# Substitutions in a nanobody modelled against Veg

The target was the Veg protein from Lactobacillales, and the binder a 125-residue nanobody. All structures and outcomes here were computed, not measured.

Target sequence: MASNIRAIKQVLDQYLGKTLKVTAELGRNRVRESNGVLCETYPSVFIIELGNESSIDRISYSYTDILTKEIVLSYEDEELSF

Starting nanobody: QVQLQESGGGLVQAGGSLRLSCAASGRSVSTYTMGWFRKAPGKEREFVAAINLHLGTIYYADSVKGRFAFSRDNAKNTVYLQMNSLKPEDTAVYYCVAAKYGVIGSSSEDLYDYWGQGTQVTVSS

Structure prediction before any mutation:
Amino acid sequence: MASNIRAIKQVLDQYLGKTLKVTAELGRNRVRESNGVLCETYPSVFIIELGNESSIDRISYSYTDILTKEIVLSYEDEELSF
Amino acid sequence: QVQLQESGGGLVQAGGSLRLSCAASGRSVSTYTMGWFRKAPGKEREFVAAINLHLGTIYYADSVKGRFAFSRDNAKNTVYLQMNSLKPEDTAVYYCVAAKYGVIGSSSEDLYDYWGQGTQVTVSS
Repeated sequence: MASNIRAIKQVLDQYLGKTLKVTAELGRNRVRESNGVLCETYPSVFIIELGNESSIDRISYSYTDILTKEIVLSYEDEELSF
Repeated sequence: QVQLQESGGGLVQAGGSLRLSCAASGRSVSTYTMGWFRKAPGKEREFVAAINLHLGTIYYADSVKGRFAFSRDNAKNTVYLQMNSLKPEDTAVYYCVAAKYGVIGSSSEDLYDYWGQGTQVTVSS
């Protein structure tokens, strides 16, 4: 699993600065779809920036969230494969 | 599912201190953002403070900065808000909140997915 996390980061590094659609499980049968810019990739988390006016909302996600499929990322309507 | 249980509210004289606790159950929240909002009569809900457990960063509203201090105990799935130098304008119901994914530098209510029942804090003059 350590190699899977590193492999996910390596793929996401190619999308720095790109707008991704994030489909996130929130629990209680809720799902949030949002579009945001991949701003940063750290060893264990990556940062998505939502919005761009008077309110800057940034959300951190773990690569584990991708492994558990709690987060699904898409670029230009195509789901990213890891 | 995460359930949030606040405790530590009560009545205190101005200048006094209280420590709020928020215990999370259902799953580990070690990668969540946890925080507090408050609602005073006749006012809209107001962001108080939050800790992004992914990054370890803490954010405070300007009105409480320097008086309130956030801490955590990951082993107990619990966060604490130490409230010092309390003022009558701090009187409110304090709600523990949590976001499954890390929130960074935002006071927007819409990013918090879980809300506790609230605990009353009353500061007398």

Numbering runs sequentially along each chain, not by an antibody scheme. The nanobody's CDR3 loop supplied most of the starting interface. Its Tyr101 lay against Veg's Ala24, Glu25, Tyr61, Asp65 and Ile71, while its Gly102 and Ile104 made backbone hydrogen bonds with Ser60 and Arg58 in a target strand. The binder's Lys100 and Asp113 formed salt bridges with Veg's Glu70 and Arg32, respectively.

Each step altered the parent sequence, meaning the best design so far. Substituted residues are always the nanobody's.

## Step 1: Positions 52 and 106

Asn52 to Leu in CDR2 and Ser106 to Arg in CDR3 left predicted affinity about the same, so the parent stayed. Position 52 only grazed Veg's Ser60 either way. Arginine lost the serine's hydrogen bond to Veg's Asp57, but the backbone of the binder's Ser108 gained one, perhaps compensating.

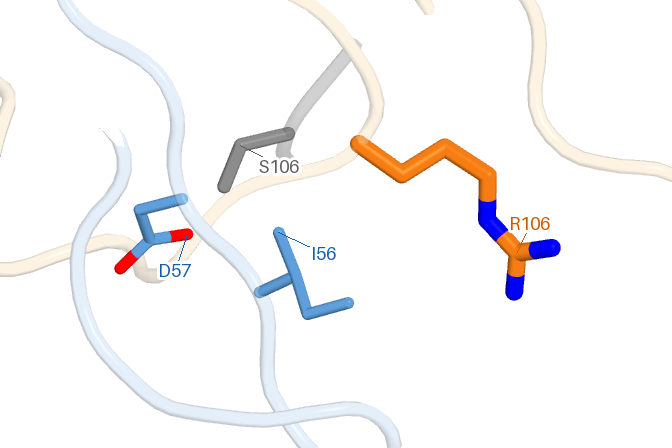
Ser106 to Arg beside Veg's Ile56 and Asp57, with the old side chain gray, the new one orange and target residues blue. Each close-up shows one of several predicted models, with close polar atoms joined by dashes; the text follows the consensus of the predictions, so the two can differ.

## Step 2: Positions 28 and 101

With Ser28 to Thr in CDR1 and Tyr101 to Arg, predicted affinity fell sharply, and both were discarded. No reliable pose emerged. Ser28 had lacked steady target contact, so the likelier cause was replacing a well-packed aromatic ring with a flexible, charged chain.

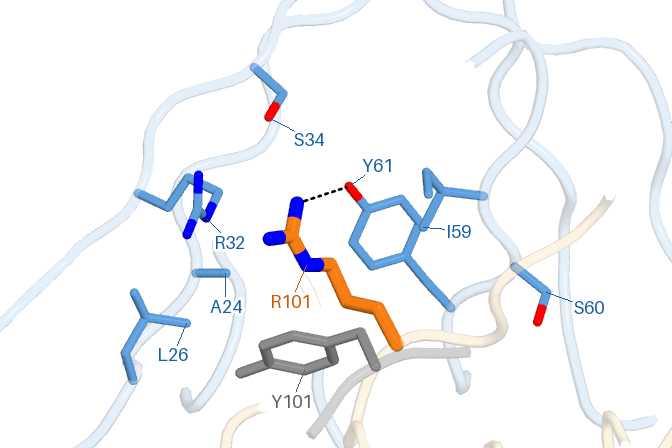
Tyr101 to Arg, with Veg's Ala24, Leu26 and Tyr61.

## Step 3: Positions 55, 101 and 114

Leu55 to Tyr, Tyr101 to Val and Tyr114 to Asn were together predicted to be very harmful, and were dropped. The placement became uncertain. Valine was probably too short to span Tyr101's site, although Tyr114's hydrogen bond to the backbone of Veg's Leu26 was also at stake.

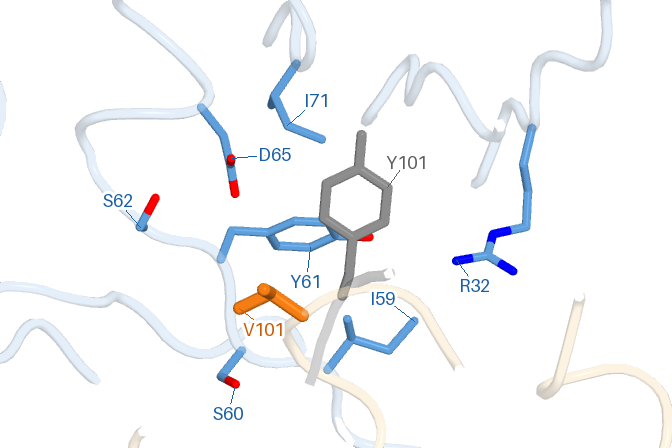
Tyr101 to Val, overlaid on the parent's pose near Veg's Tyr61, Asp65 and Ile71.

## Step 4: Positions 54 and 104

His54 to Phe and Ile104 to Trp were predicted to be harmless but no improvement, leaving the parent in place. Phenylalanine rested on Veg's Val45, as histidine had. Tryptophan lost contact with Veg's Ile47 but kept the backbone bond to Arg58, which may explain the tolerance.

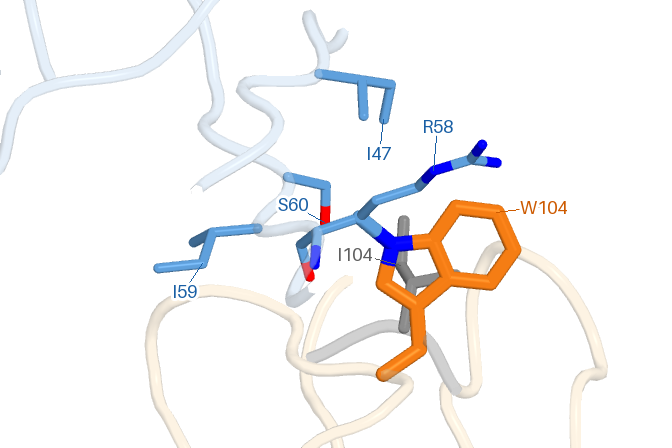
Ile104 to Trp beside Veg's Ile47 and Arg58.

## Step 5: Positions 55, 110 and 114

Predicted affinity hardly moved with Leu55 to Pro, Asp110 to Ser and Tyr114 to His, and none was retained. The first two positions had only brushed the target. Histidine gave up the tyrosine's bond to Veg's Leu26, suggesting that this bond was dispensable.

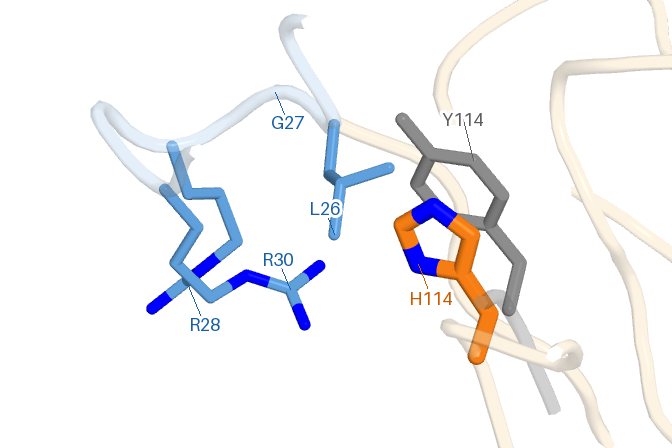
Tyr114 to His near Veg's Leu26 and Arg30.

## Step 6: Positions 101 and 102

Tyr101 to Arg with Gly102 to Ala was expected to give a much weaker binder, and was set aside. No dependable complex was modelled. Arginine again removed the aromatic ring, so any effect of adding a methyl group beside Veg's Ser60 could not be separated.

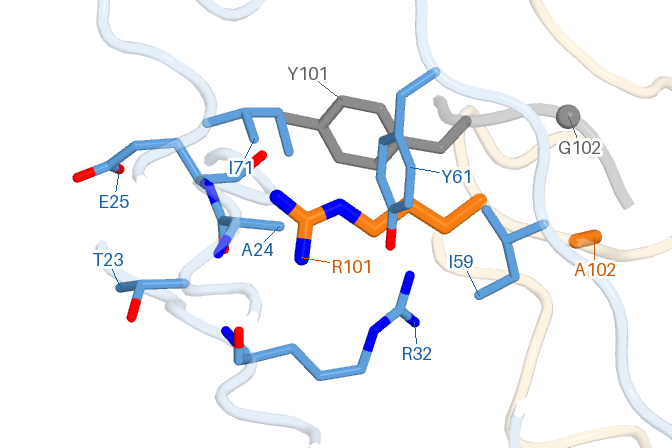
Tyr101 to Arg and Gly102 to Ala, overlaid on the parent's pose near Veg's Ala24, Tyr61 and Ile71.

## Step 7: Positions 105 and 111

After Gly105 to Val and Leu111 to Trp, both in CDR3, predicted affinity was far higher, and this variant became the parent sequence. Glycine had made no steady contact, whereas valine packed against Veg's Arg58 and paired with its backbone. Leucine had rested only on Veg's Asp57; tryptophan hydrogen-bonded to that residue and covered Arg32, Leu50 and Ile59.

The binder's Val103 also settled onto Ile59, while its Gln1 and Tyr114 lost contacts. Extended backbone pairing and more buried nonpolar surface plausibly both contributed.

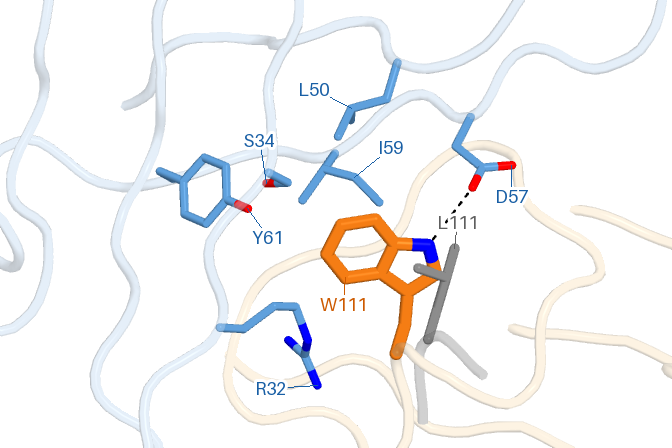
Leu111 to Trp among Veg's Arg32, Leu50, Asp57 and Ile59.

## Step 8: Positions 100, 106 and 108

Lys100 to Leu, Ser106 to Gly and Ser108 to Asn raised predicted affinity greatly, and all were carried forward. Leucine traded the lysine's bonds to Veg's Glu25 and Glu70 for packing on Leu26. Glycine lost the hydrogen bond to Veg's Asp57, which position 108 still only skimmed. Meanwhile, the binder's His54 gained hydrogen bonds to Veg's Ser60. Nonpolar contact may have suited position 100 better than a salt bridge, though no variant isolated this.

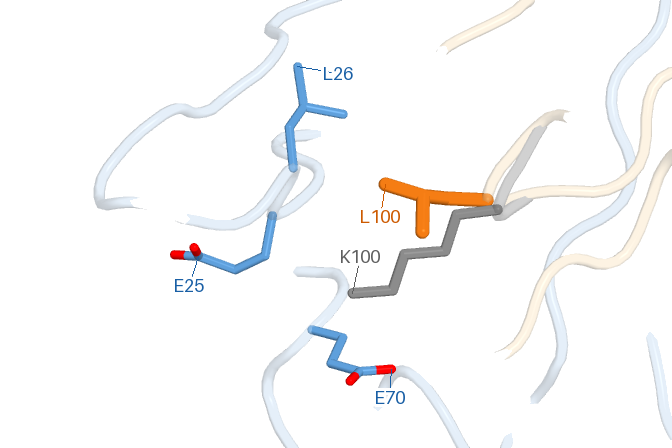
Lys100 to Leu beside Veg's Glu25, Leu26 and Glu70.

## Step 9: Positions 102 and 110

Predicted affinity was lower with Gly102 to Asn and Asp110 to Glu, so neither was kept. Position 110 preserved its backbone bond to Veg's Arg32. Asparagine still paired with Veg's Ser60 but now pressed against it, and the binder's Asn52 and His54 each lost a bond there. The added side chain may have crowded CDR2.

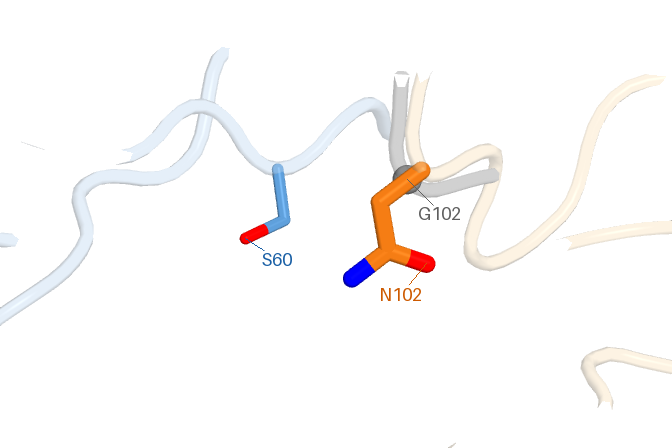
Gly102 to Asn against Veg's Ser60.

## Step 10: Positions 52, 53 and 113

Asn52 to Asp, Leu53 to Lys and Asp113 to Glu yielded what was expected to be a stronger binder, which became the parent. Aspartate maintained the hydrogen bond to Veg's Ser60, and position 53 still lacked steady contact. The longer glutamate kept the salt bridge with Veg's Arg32 while also reaching Leu26, a possible source of the gain.

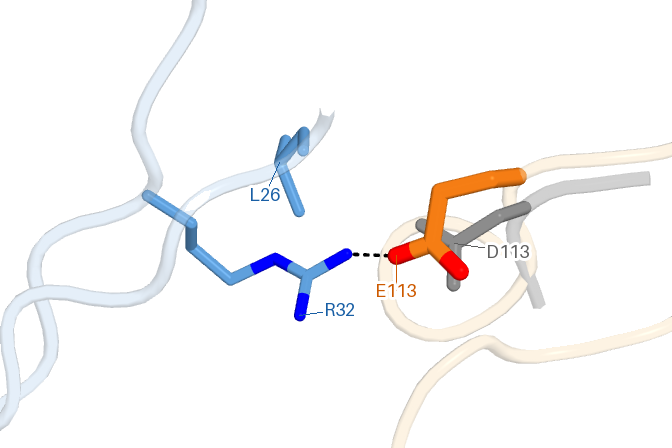
Asp113 to Glu with Veg's Leu26 and Arg32.

## Step 11: Positions 100, 102 and 106

Leu100 to Ile, Gly102 to Thr and Gly106 to Arg sent predicted affinity steeply down and were rejected. The model found no convincing pose. Arginine at 106 had been tolerated in step 1, so suspicion fell on the branched side chains introduced beside Veg's Leu26 and Ser60.

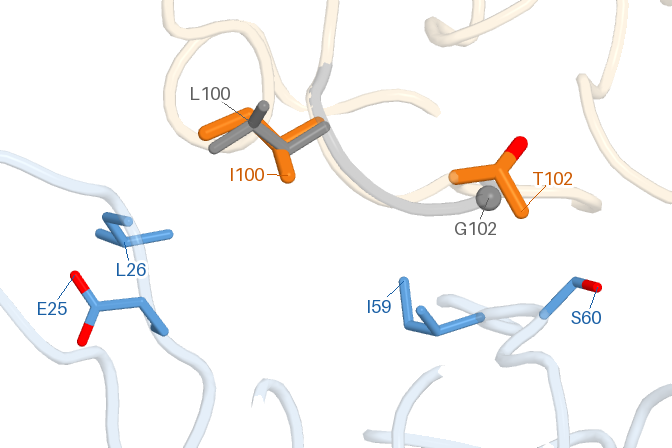
Gly102 to Thr and Leu100 to Ile near Veg's Leu26 and Ser60.

## Step 12: Positions 55, 101 and 110

Combining Leu55 to Pro, Tyr101 to Trp and Asp110 to Ser was predicted to be severely harmful, and the parent stood. The binding position became unclear. The proline and serine had been tolerated in step 5, on an earlier parent, which pointed to tryptophan. Being aromatic was apparently not enough at 101.

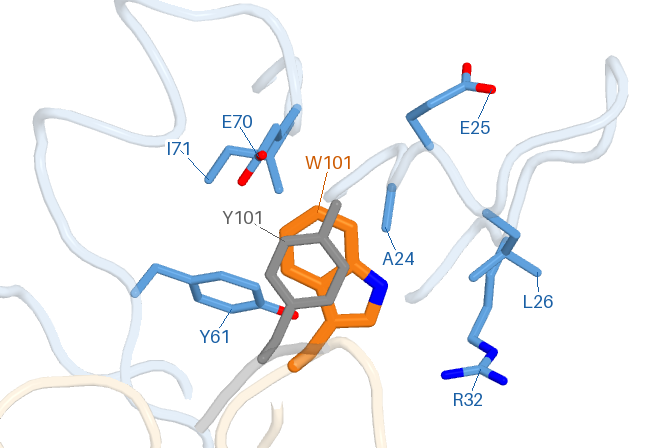
Tyr101 to Trp among Veg's Ala24, Tyr61 and Ile71.

## Step 13: Positions 101 and 102

Tyr101 to Lys and Gly102 to Glu gave far lower predicted affinity and were not adopted. No trustworthy pose remained. Lysine probably could not reproduce the ring's packing, while glutamate added bulk and charge beside Veg's Ser60.

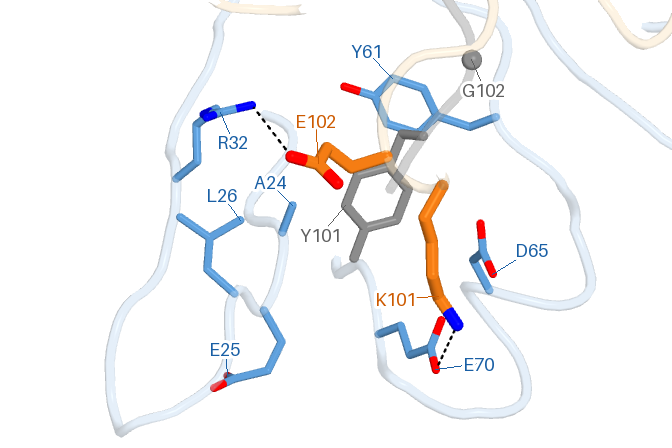
Tyr101 to Lys and Gly102 to Glu near Veg's Ala24, Tyr61 and Asp65.

## Step 14: Positions 102, 104 and 108

With Gly102 to Glu, Ile104 to Leu and Asn108 to Asp, a much weaker binder was expected, so the parent remained. Leucine reproduced isoleucine's contacts. Glutamate leaned on Veg's Ser60, and the binder's Asp52 and His54 lost their bonds to it, echoing step 9. Aspartate also brought negative charge close to Veg's Asp57. Crowding and repulsion may both have mattered.

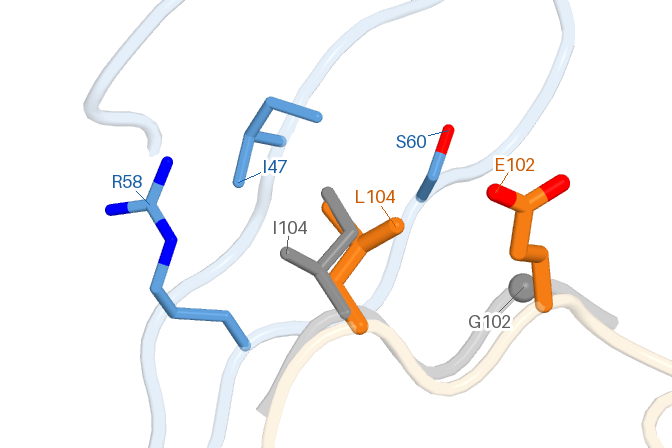
Ile104 to Leu and Gly102 to Glu beside Veg's Ile47, Arg58 and Ser60.

## Step 15: Positions 102 and 103

Gly102 to Met plus Val103 to Glu caused a large fall in predicted affinity, and both were abandoned. The complex could not be placed confidently. Methionine may have crowded Veg's Ser60, and glutamate put a charge where valine had met the nonpolar Ile59.

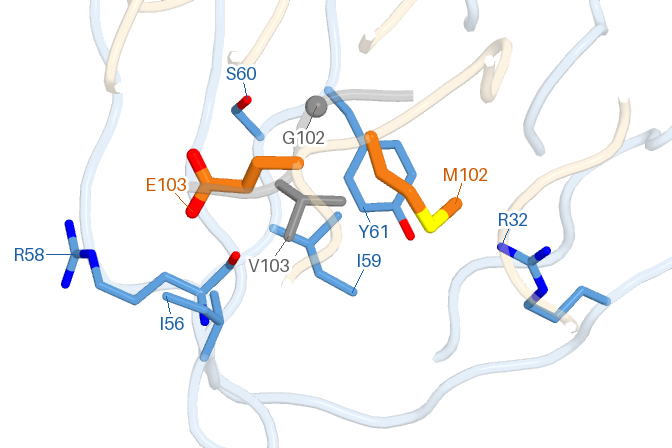
Val103 to Glu and Gly102 to Met near Veg's Ile59 and Ser60.

## Step 16: Positions 52, 55 and 101

Asp52 to His, Leu55 to Met and Tyr101 to Asn lowered predicted affinity drastically and were left behind. The pose was again unreliable. Small, polar asparagine probably left Tyr101's site unfilled, and histidine may have disturbed position 52's bond to Veg's Ser60.

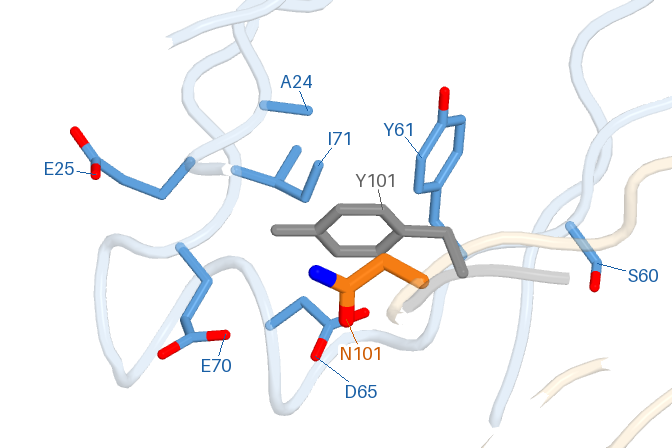
Tyr101 to Asn, overlaid on the parent's pose near Veg's Ala24, Tyr61 and Ile71.

## The resulting design

The best design came from step 10 and combined the substitutions of steps 7, 8 and 10. Its interface was confidently modelled, and its predicted affinity was far higher than at the start.

Final nanobody: QVQLQESGGGLVQAGGSLRLSCAASGRSVSTYTMGWFRKAPGKEREFVAAIDKHLGTIYYADSVKGRFAFSRDNAKNTVYLQMNSLKPEDTAVYYCVAALYGVIVGSNEDWYEYWGQGTQVTVSS

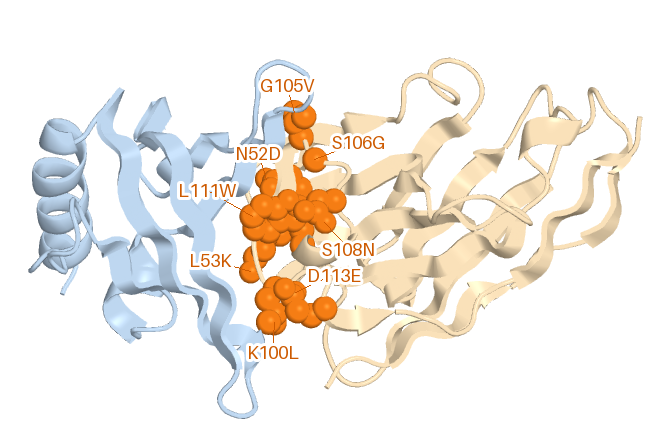
The final complex, with Veg pale blue, the nanobody pale orange and side chains differing from the start as orange spheres.

## What Veg wants from a binder

The predictions favored CDR3 pairing its backbone with Veg's Arg58 and Ser60, flanked by nonpolar side chains: the binder's Leu100 on Leu26, Val103 on Ile59, Ile104 on Ile47, Val105 on Arg58, and Trp111 across Arg32, Leu50 and Ile59. They also favored the binder's Glu113 bridging to Veg's Arg32, and its Asp52 and His54 hydrogen-bonding to Ser60.

Above all, they favored keeping the binder's Tyr101 and Gly102. Every variant replacing either had lower predicted affinity, though always alongside other substitutions. More tentatively, they argued against negative charge facing Veg's Asp57 or Ile59.